The target, a Hypocreales nucleolar protein NOP52 variant (possibly one domain of it): MAATALPFIRNLASSNSKLRTQSISTLESYLSTRQTLPRDEAQKLWTGLFYALWMSDRARAQQHLADRIASLAPPDAGLESWYASFWEVISRQWSSIDALRLDKFLLLVRRLLAAQVRWAVRSGEFGLVAGVLKC

The starting minibinder, 92 residues long: SDESLEEIIERYRRRFEESRGGIDEILPEMFEELIEELRKNGEDPEALDFMIALIRIIFDIFKEFIEEGDDIDELLELLYEVLFRMLRRYLR

Predicted starting complex, target first:
């Protein structure tokens, strides 16, 4: 099943914050069992999450949303694809982040990088995690 | 300076290998030298401020994990890879 067939992905970029929040909850459930996560699917999910954070406009809500997005993860077997796709999407969108949005995306990067380092430490797979950063 | 960002990182990699117990002094020196070299690249002020904030975040995170005392060599290798990833556009 292609990730684009999942309607909650479209709602991640919705201008309606209730639909965005519901879609993140659906995504959380979806990820929780994904032992394999195709790279193209993970990139579409991160693109949607990027725009969900982009659309958030209140400072306190932005921090809570960034923290919530950063807590999303598949089981460890899917983490390579998940983190590699994060870096691909954020790198692609980096130049479009204006000064008003920088802080919320810096918070997301801080949380995701910390999660990746934590994964390396708990798994001992430092070479695998380094490989994710190289791509 | 005619030293590239990549050459600076490699110089600090060798220094960490030689100075097993000096990490808490060497990391701030590395941070400041990387920032100084970034300022020479002629970026507009907003882009430079953003990169400085990002590099600071990276060093804060790695300092925290290194202070726990385990896997220091492996953590330093990850630090180099993160820095290369974030500074990719400037490594030429």
């Amino acid at each position: 099943m292609a990730a684009t067939a999942l309607p909650f992905i479209r709602n991640l970029a919705s201008s309606n914050s209730k639909l965005r929040t519901q879609s993140i909850s659906t995504l959380e459930s979806y990820l929780s069992t994904r032992q394999t996560l195709p790279r193209d699917e993970a990139q579409k999910l991160w693109t949607g999450l990027f725009y969900a954070l982009w659309m958030s406009d209140r400072a306190r809500a932005q921090q809570h949303l960034a923290d919530r997005i950063a807590s999303l993860a598949p089981p460890d077997a899917g983490l390579e694809s998940w983190y590699a796709s994060f870096w691909e999407v954020i790198s692609r969108q980096w130049s479009s982040i204006d000064a008003l949005r920088l802080d919320k995306f810096l918070l997301l990067v801080r949380r995701l990088l910390a999660a990746q380092v934590r994964w390396a430490v708990r798994s001992g797979e430092f070479g695998l995690v380094a490989g994710v950063l190289k791509c | 300076s005619d030293e590239s960002l990549e050459e600076i990182i490699e110089r600090y990699r060798r220094r960490f290998e030689e100075s097993r117990g000096g990490i808490d002094e060497i990391l701030p020196e590395m941070f400041e030298e990387l920032i100084e070299e970034l300022r020479k690249n002629g970026e507009d002020p907003e882009a430079l401020d953003f990169m400085i904030a990002l590099i600071r975040i990276i060093f804060d995170i790695f300092k925290e994990f290194i202070e726990e005392g385990d896997d220091i060599d492996e953590l330093l290798e990850l630090l180099y890879e993160v820095l290369f990833r974030m500074l990719r556009r400037y490594l030429r």

The site is a mostly helical surface. Target residues W94, L102 and L106 lie at one end of a hydrophobic strip that continues through L113, A114 and V117 to F126, bordered by R110 and R118. Beside it, W87 and S91 form a patch with the last residues of the target sequence, L133, K134 and C135. The binder lays helix 3 along the strip, while helix 4 reaches from F126 to that patch. Every complex here is a model, and every binding outcome is a prediction drawn from it rather than a measurement.

The starting design is our first running best. True or false: the F50W+I57Q+R85N variant is predicted to bind less tightly.

Result: False; predicted binding is roughly equal, and the starting design stays. Binder N85 gives up arginine's hydrogen bonds to target S91 and the nearby backbone, but binder R89 gains one to the backbone of L133, perhaps compensating. Binder W50 leaves target L106, while Q57 hydrogen-bonds to that residue's backbone.

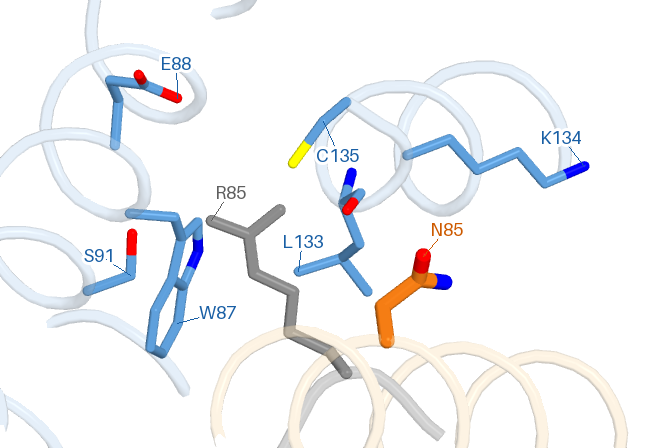
R85N near target W87, S91 and C135, with the old side chain gray, the new one orange and target residues blue. The close-ups each come from a single predicted structure, whose polar contacts are dashed; some don't hold up in repeat predictions, and the text doesn't count them.

Does the L54F+I58V+L75T variant gain or lose predicted affinity?

Result: It loses a great deal, and the model cannot place it reliably. The original side chains meet target W94 and L106, L113, and F126, respectively. An enlarged 54, a shortened 58 or a polar 75 could each spoil that fit.

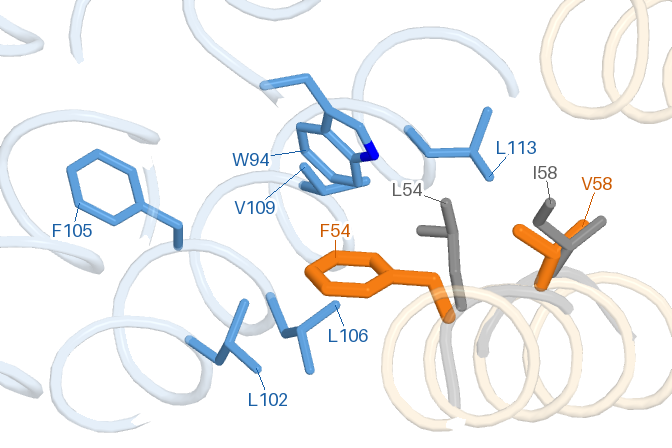
L54F+I58V laid onto the earlier pose, near target W94, L106 and L113.

Would F65I+L78A+R88E be expected to raise or lower binding?

Result: Lower it sharply, most likely. The binder shifts: I65 loses target V117 and V121, A78 trades V129, A130 and L133 for F126, and E88 drops the hydrogen bond to the C135 backbone. A new salt bridge from binder E68 to target R118 apparently cannot repay those losses.

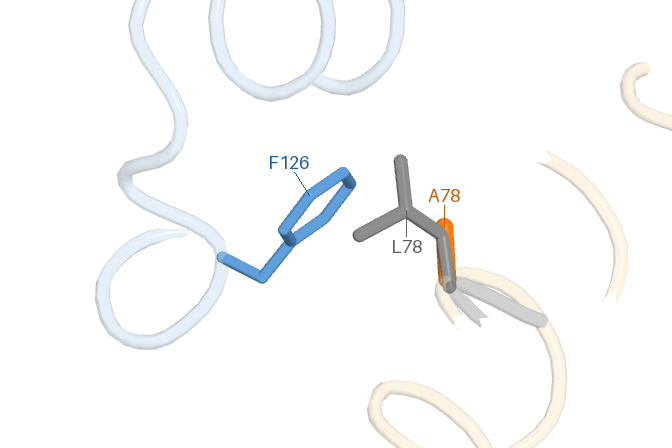
L78A beside target F126, with the old binder laid onto the new pose.

Tell me if A53S+I61P+L75F compromises predicted binding.

Result: Yes, severely, and no dependable pose emerges. Binder I61 normally nestles against target R110, L113 and A114. Proline lacks the backbone hydrogen-bond donor that a helix needs, so distortion of helix 3 is plausible, though the other mutations may contribute.

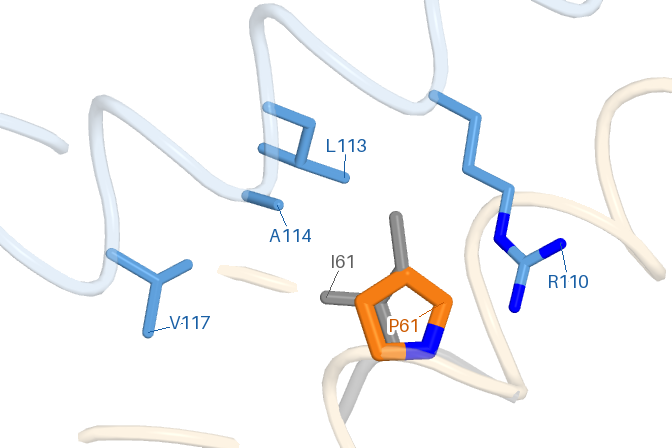
I61P among target R110, L113, A114 and V117.

In predicted binding, is F50W+D71I+R85W an improvement or a regression?

Result: A regression. Binder W85 touches target W87 and L133 but makes none of arginine's hydrogen bonds, and its neighbor M86 loses W87. A bulky ring may suit this partly polar patch poorly. Elsewhere, binder W50 again leaves target L106, while I71 adds V121.

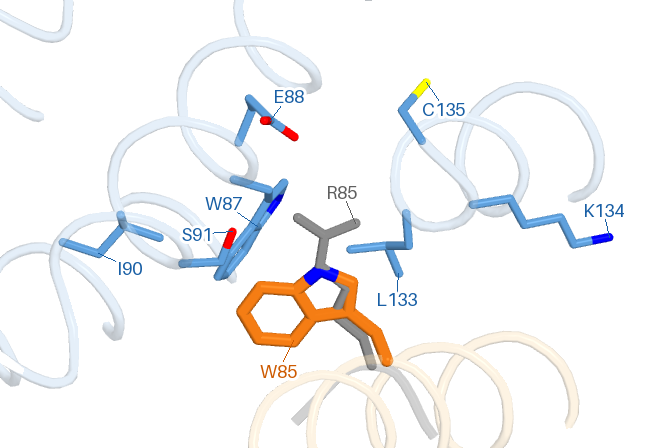
R85W near target W87, S91, L133 and C135.

True or false: L54M+I57T+I61V is predicted to bind less tightly than the running best.

Result: False; it is predicted to bind more tightly and becomes the running best. Flexible binder M54 keeps target W94 and exchanges L106 for V109. The smaller T57 retains R110, and V61 preserves isoleucine's contacts. Binder A53 now meets target L106, and F50 moves toward D98 and A99. Less bulk may let helix 3 settle better, but no single mutation can take the credit.

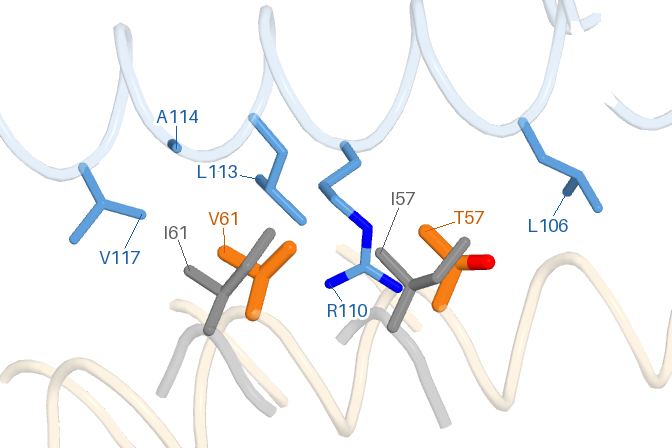
I57T+I61V against target L106, R110, L113 and A114.

Does F62Y+D71Y+R85A gain or lose predicted affinity compared with this new running best?

Result: It loses heavily. Binder A85 only grazes target L133, forfeiting arginine's hydrogen bonds to the W87 and C135 backbone and its salt bridge with E88. Binder Y62 also loses target L113, possibly because its hydroxyl sits badly on the hydrophobic strip, while Y71 adds V121.

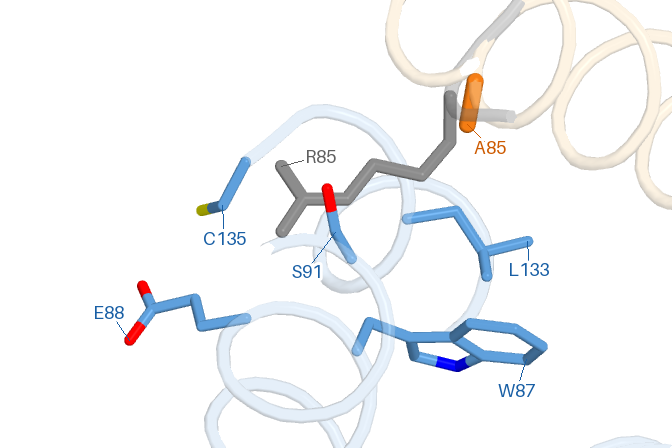
R85A near target W87, E88, L133 and C135.

Would M54R+T57E+F65Y be expected to raise or lower binding?

Result: Lower it, most likely by a lot. Binder R54 abandons target W94 and V109, suggesting that charge is unwelcome on this nonpolar surface. The decline comes even though binder E57 forms a salt bridge with target R110. Binder Y65 trades target A114 for V121.

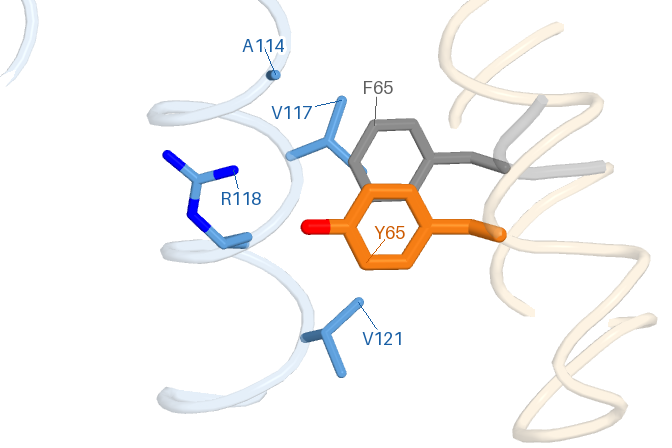
F65Y beside target A114, V117, R118 and V121.

Tell me if M54S+V61W+D71W compromises predicted binding.

Result: Yes, badly, and the binder's placement becomes uncertain. Serine is probably too short to span target W94 and V109 as methionine does, and tryptophan may overfill valine's space by L113 and A114. The effect of W71 cannot be separated from these.

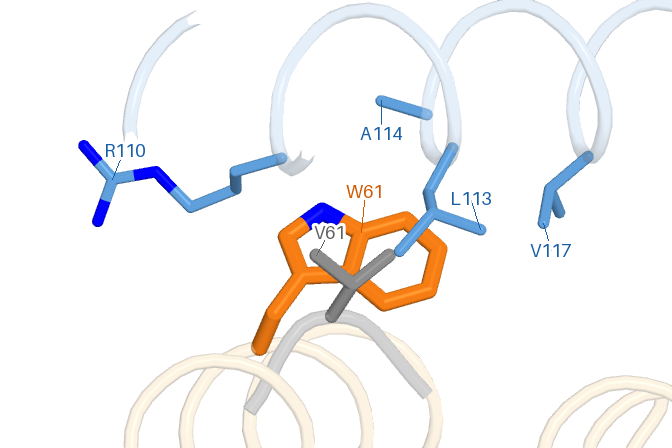
V61W among target R110, L113, A114 and V117.

In predicted binding, is E81A+V82A+R89K an improvement or a regression?

Result: An improvement, and all three mutations carry forward. Binder A81 rests on target A130 and K134, A82 just brushes L133, and K89 has no stable partner. Meanwhile, binder L78 gains target L133, and R85 gains K134. Trimming helix 4 may let these longer neighbors sit closer.

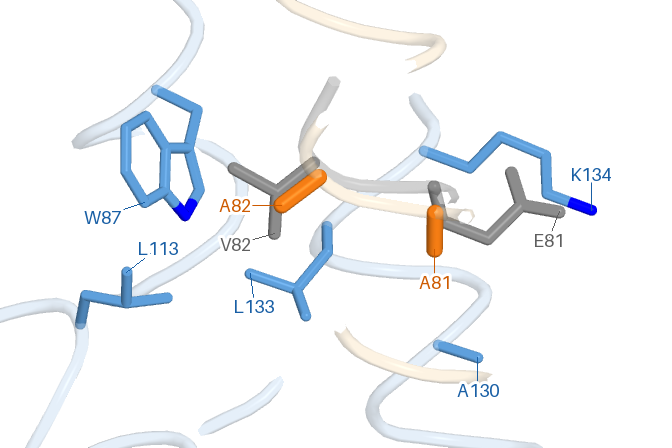
E81A+V82A near target A130, L133 and K134.

True or false: D49S+A53H+T57V is predicted to bind less tightly than the updated running best.

Result: False; predicted binding is about equal, so the running best stands. Binder H53 adds target L102, V57 adds V109, and S49 stays out of contact. Binder F50 regains target W94 but leaves D98, A99 and L102, so gains and losses may cancel.

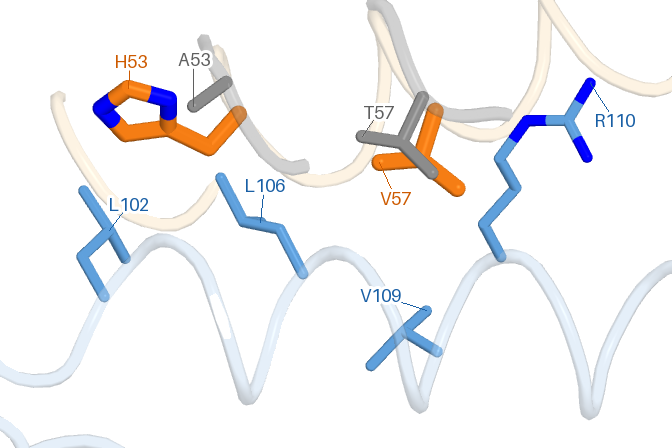
A53H+T57V beside target L102, L106, V109 and R110.

Does I58F+V61M+L75I gain or lose predicted affinity?

Result: It loses substantially, with no trustworthy pose. Binder I58 and V61 both press on target L113, so enlarging them together may push helix 3 away. Binder L75 hardly reaches the target, although a branched isoleucine there could disturb the binder's own packing.

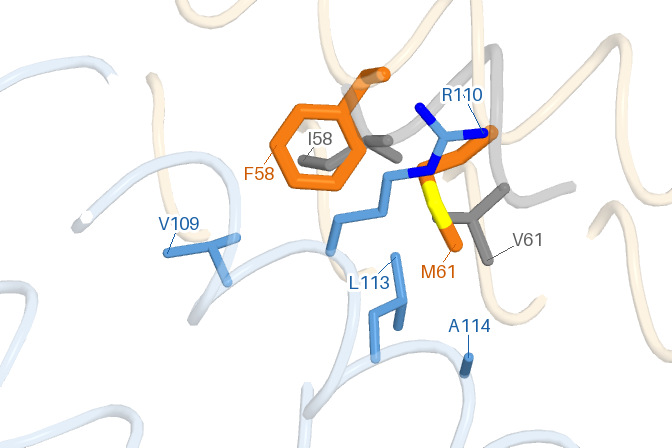
I58F+V61M near target V109, R110, L113 and A114.

Would M54L+F65L+R85A be expected to raise or lower binding?

Result: Lower it, most likely. Each mutation gives something up: binder L54 loses target V109, L65 loses A114, and A85 loses the hydrogen bonds to W87, S91 and C135. Leucine preserves hydrophobic character but seems to lack the reach of methionine or the breadth of phenylalanine.

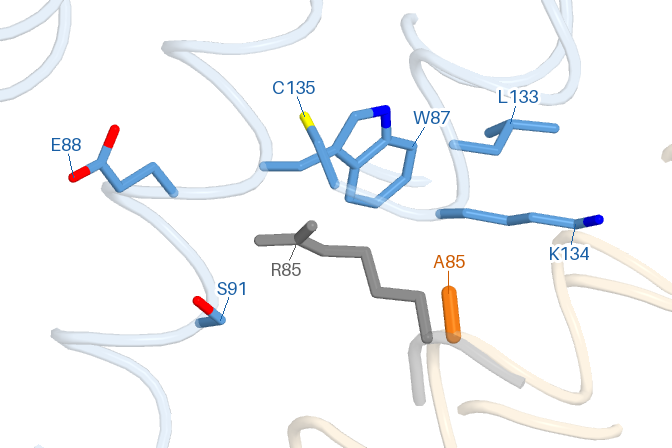
R85A near target W87, S91, K134 and C135.

Tell me if I58V+V61W+E74Y compromises predicted binding.

Result: Yes, greatly, and the model finds no convincing placement. Binder I58 ordinarily meets target L113, and E74 meets F126, so either change could matter. Yet W61 has now fared poorly with different companions, which strengthens the inference that space there is tight.

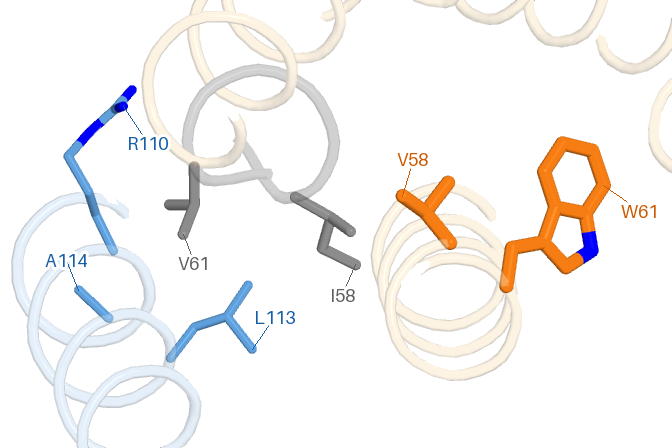
I58V+V61W laid onto the earlier pose, beside target R110, L113 and A114.

In predicted binding, is E46D+F50N+D60W an improvement or a regression?

Result: Neither; it is modeled on par and is not kept. Binder N50 retains target L102 and hydrogen-bonds to the backbone of W94 and I97, apparently substituting polar contacts for the ring's packing. Binder W60 lies against target R110 in place of a salt bridge, and D46 makes no lasting contact.

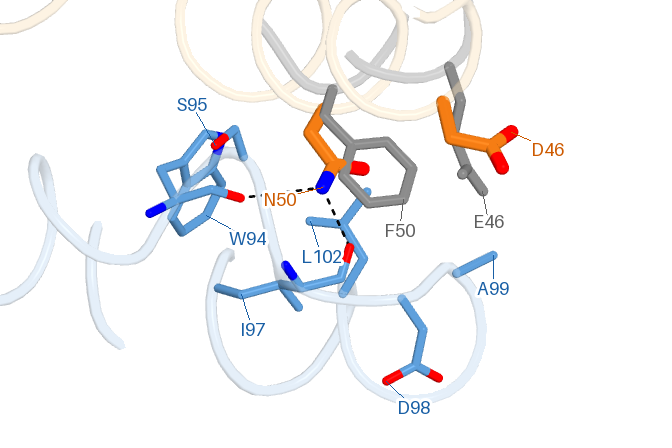
E46D+F50N near target W94, I97, A99 and L102.

True or false: D49S+A81K+R85A is predicted to bind less tightly than the running best.

Result: True, predicted binding is weaker. Binder A85 again lacks arginine's hydrogen bonds, and M86 loses target W87. Binder K81 keeps target A130 but leaves K134, perhaps because like charges repel. Position 49 remains out of contact.

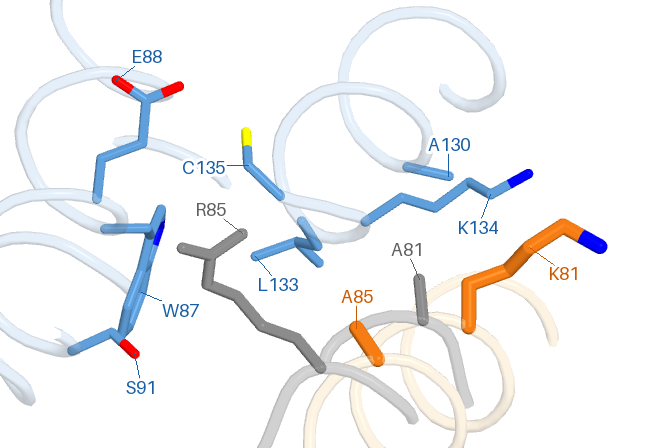
A81K+R85A near target W87, S91, A130 and K134.

Does F50I+M54K+F65W gain or lose predicted affinity?

Result: It loses a great deal. Contacts thin out along helix 3: binder I50 keeps only target L102, K54 only W94, and W65 only V117. Lysine again brings charge to a hydrophobic spot, and tryptophan's larger ring seems to fit less well than phenylalanine's.

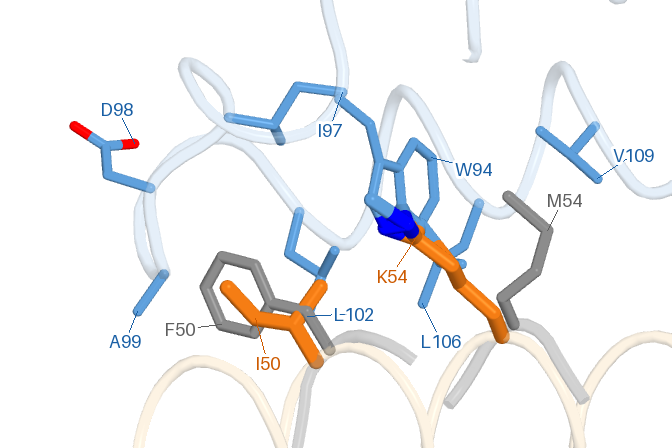
F50I+M54K near target W94, L102 and V109.

Would T57V+F65E+R88E be expected to raise or lower binding?

Result: Lower it steeply, most likely. Binder E65 forms a salt bridge with target R118 but loses A114, and E88 cannot donate arginine's hydrogen bonds to the K134 and C135 backbone. Binder V57 adds target L106 and appears in an earlier neutral variant, so suspicion falls on the glutamates.

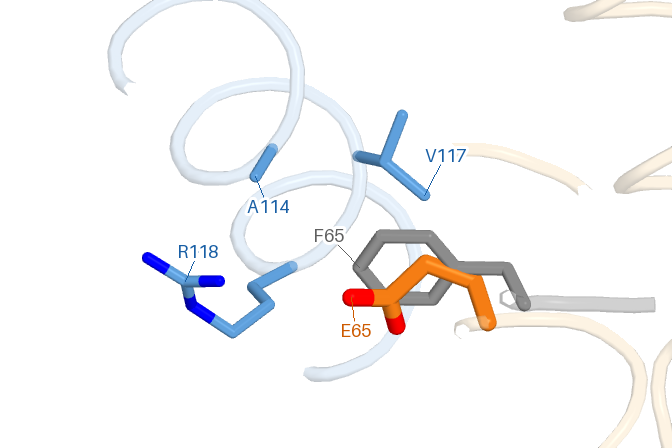
F65E beside target A114, V117 and R118.

The best design overall is L54M+I57T+I61V+E81A+V82A+R89K, predicted to bind far better than the start through a confidently modeled interface.

Its sequence: SDESLEEIIERYRRRFEESRGGIDEILPEMFEELIEELRKNGEDPEALDFMIAMIRTIFDVFKEFIEEGDDIDELLELLYAALFRMLRKYLR

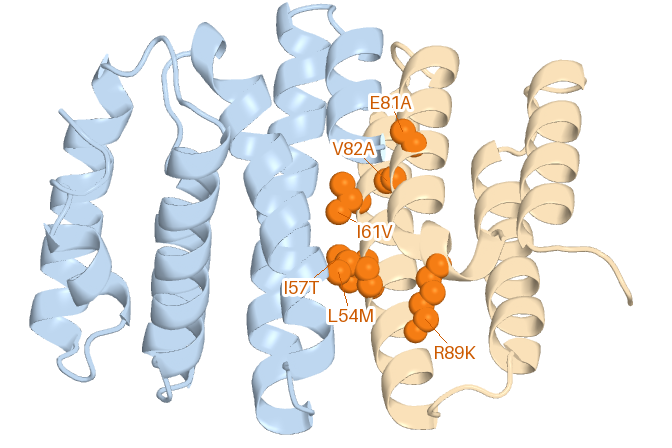
The final complex, with the target pale blue, the binder pale orange and side chains that differ from the start as orange spheres.

So what does this target want from a binder? On helix 3, the predictions favor a closely fitted, mostly hydrophobic face: flexible M54 against target W94 and V109, compact T57 and V61 near R110, I58 and F62 on L113, and F65 across A114, V117 and R118. Binder positions 50, 57 and 60 appear more forgiving.

On helix 4, they favor L78 spanning target F126 to L133, small residues at binder 81 and 82, and arginines at 85 and 88 donating hydrogen bonds to the backbone around target C135. Asparagine at 85 is tolerated in one setting, whereas every variant with alanine or tryptophan there falls behind.

The predictions disfavor charge at binder 54, proline or bulk at 61, glutamate at 88, and the replacements tried at 58, 65, 71 and 75. Because the mutations come in groups, these preferences are inferences, but together they favor preserving hydrophobic fit and backbone hydrogen bonds over trading them for a new salt bridge.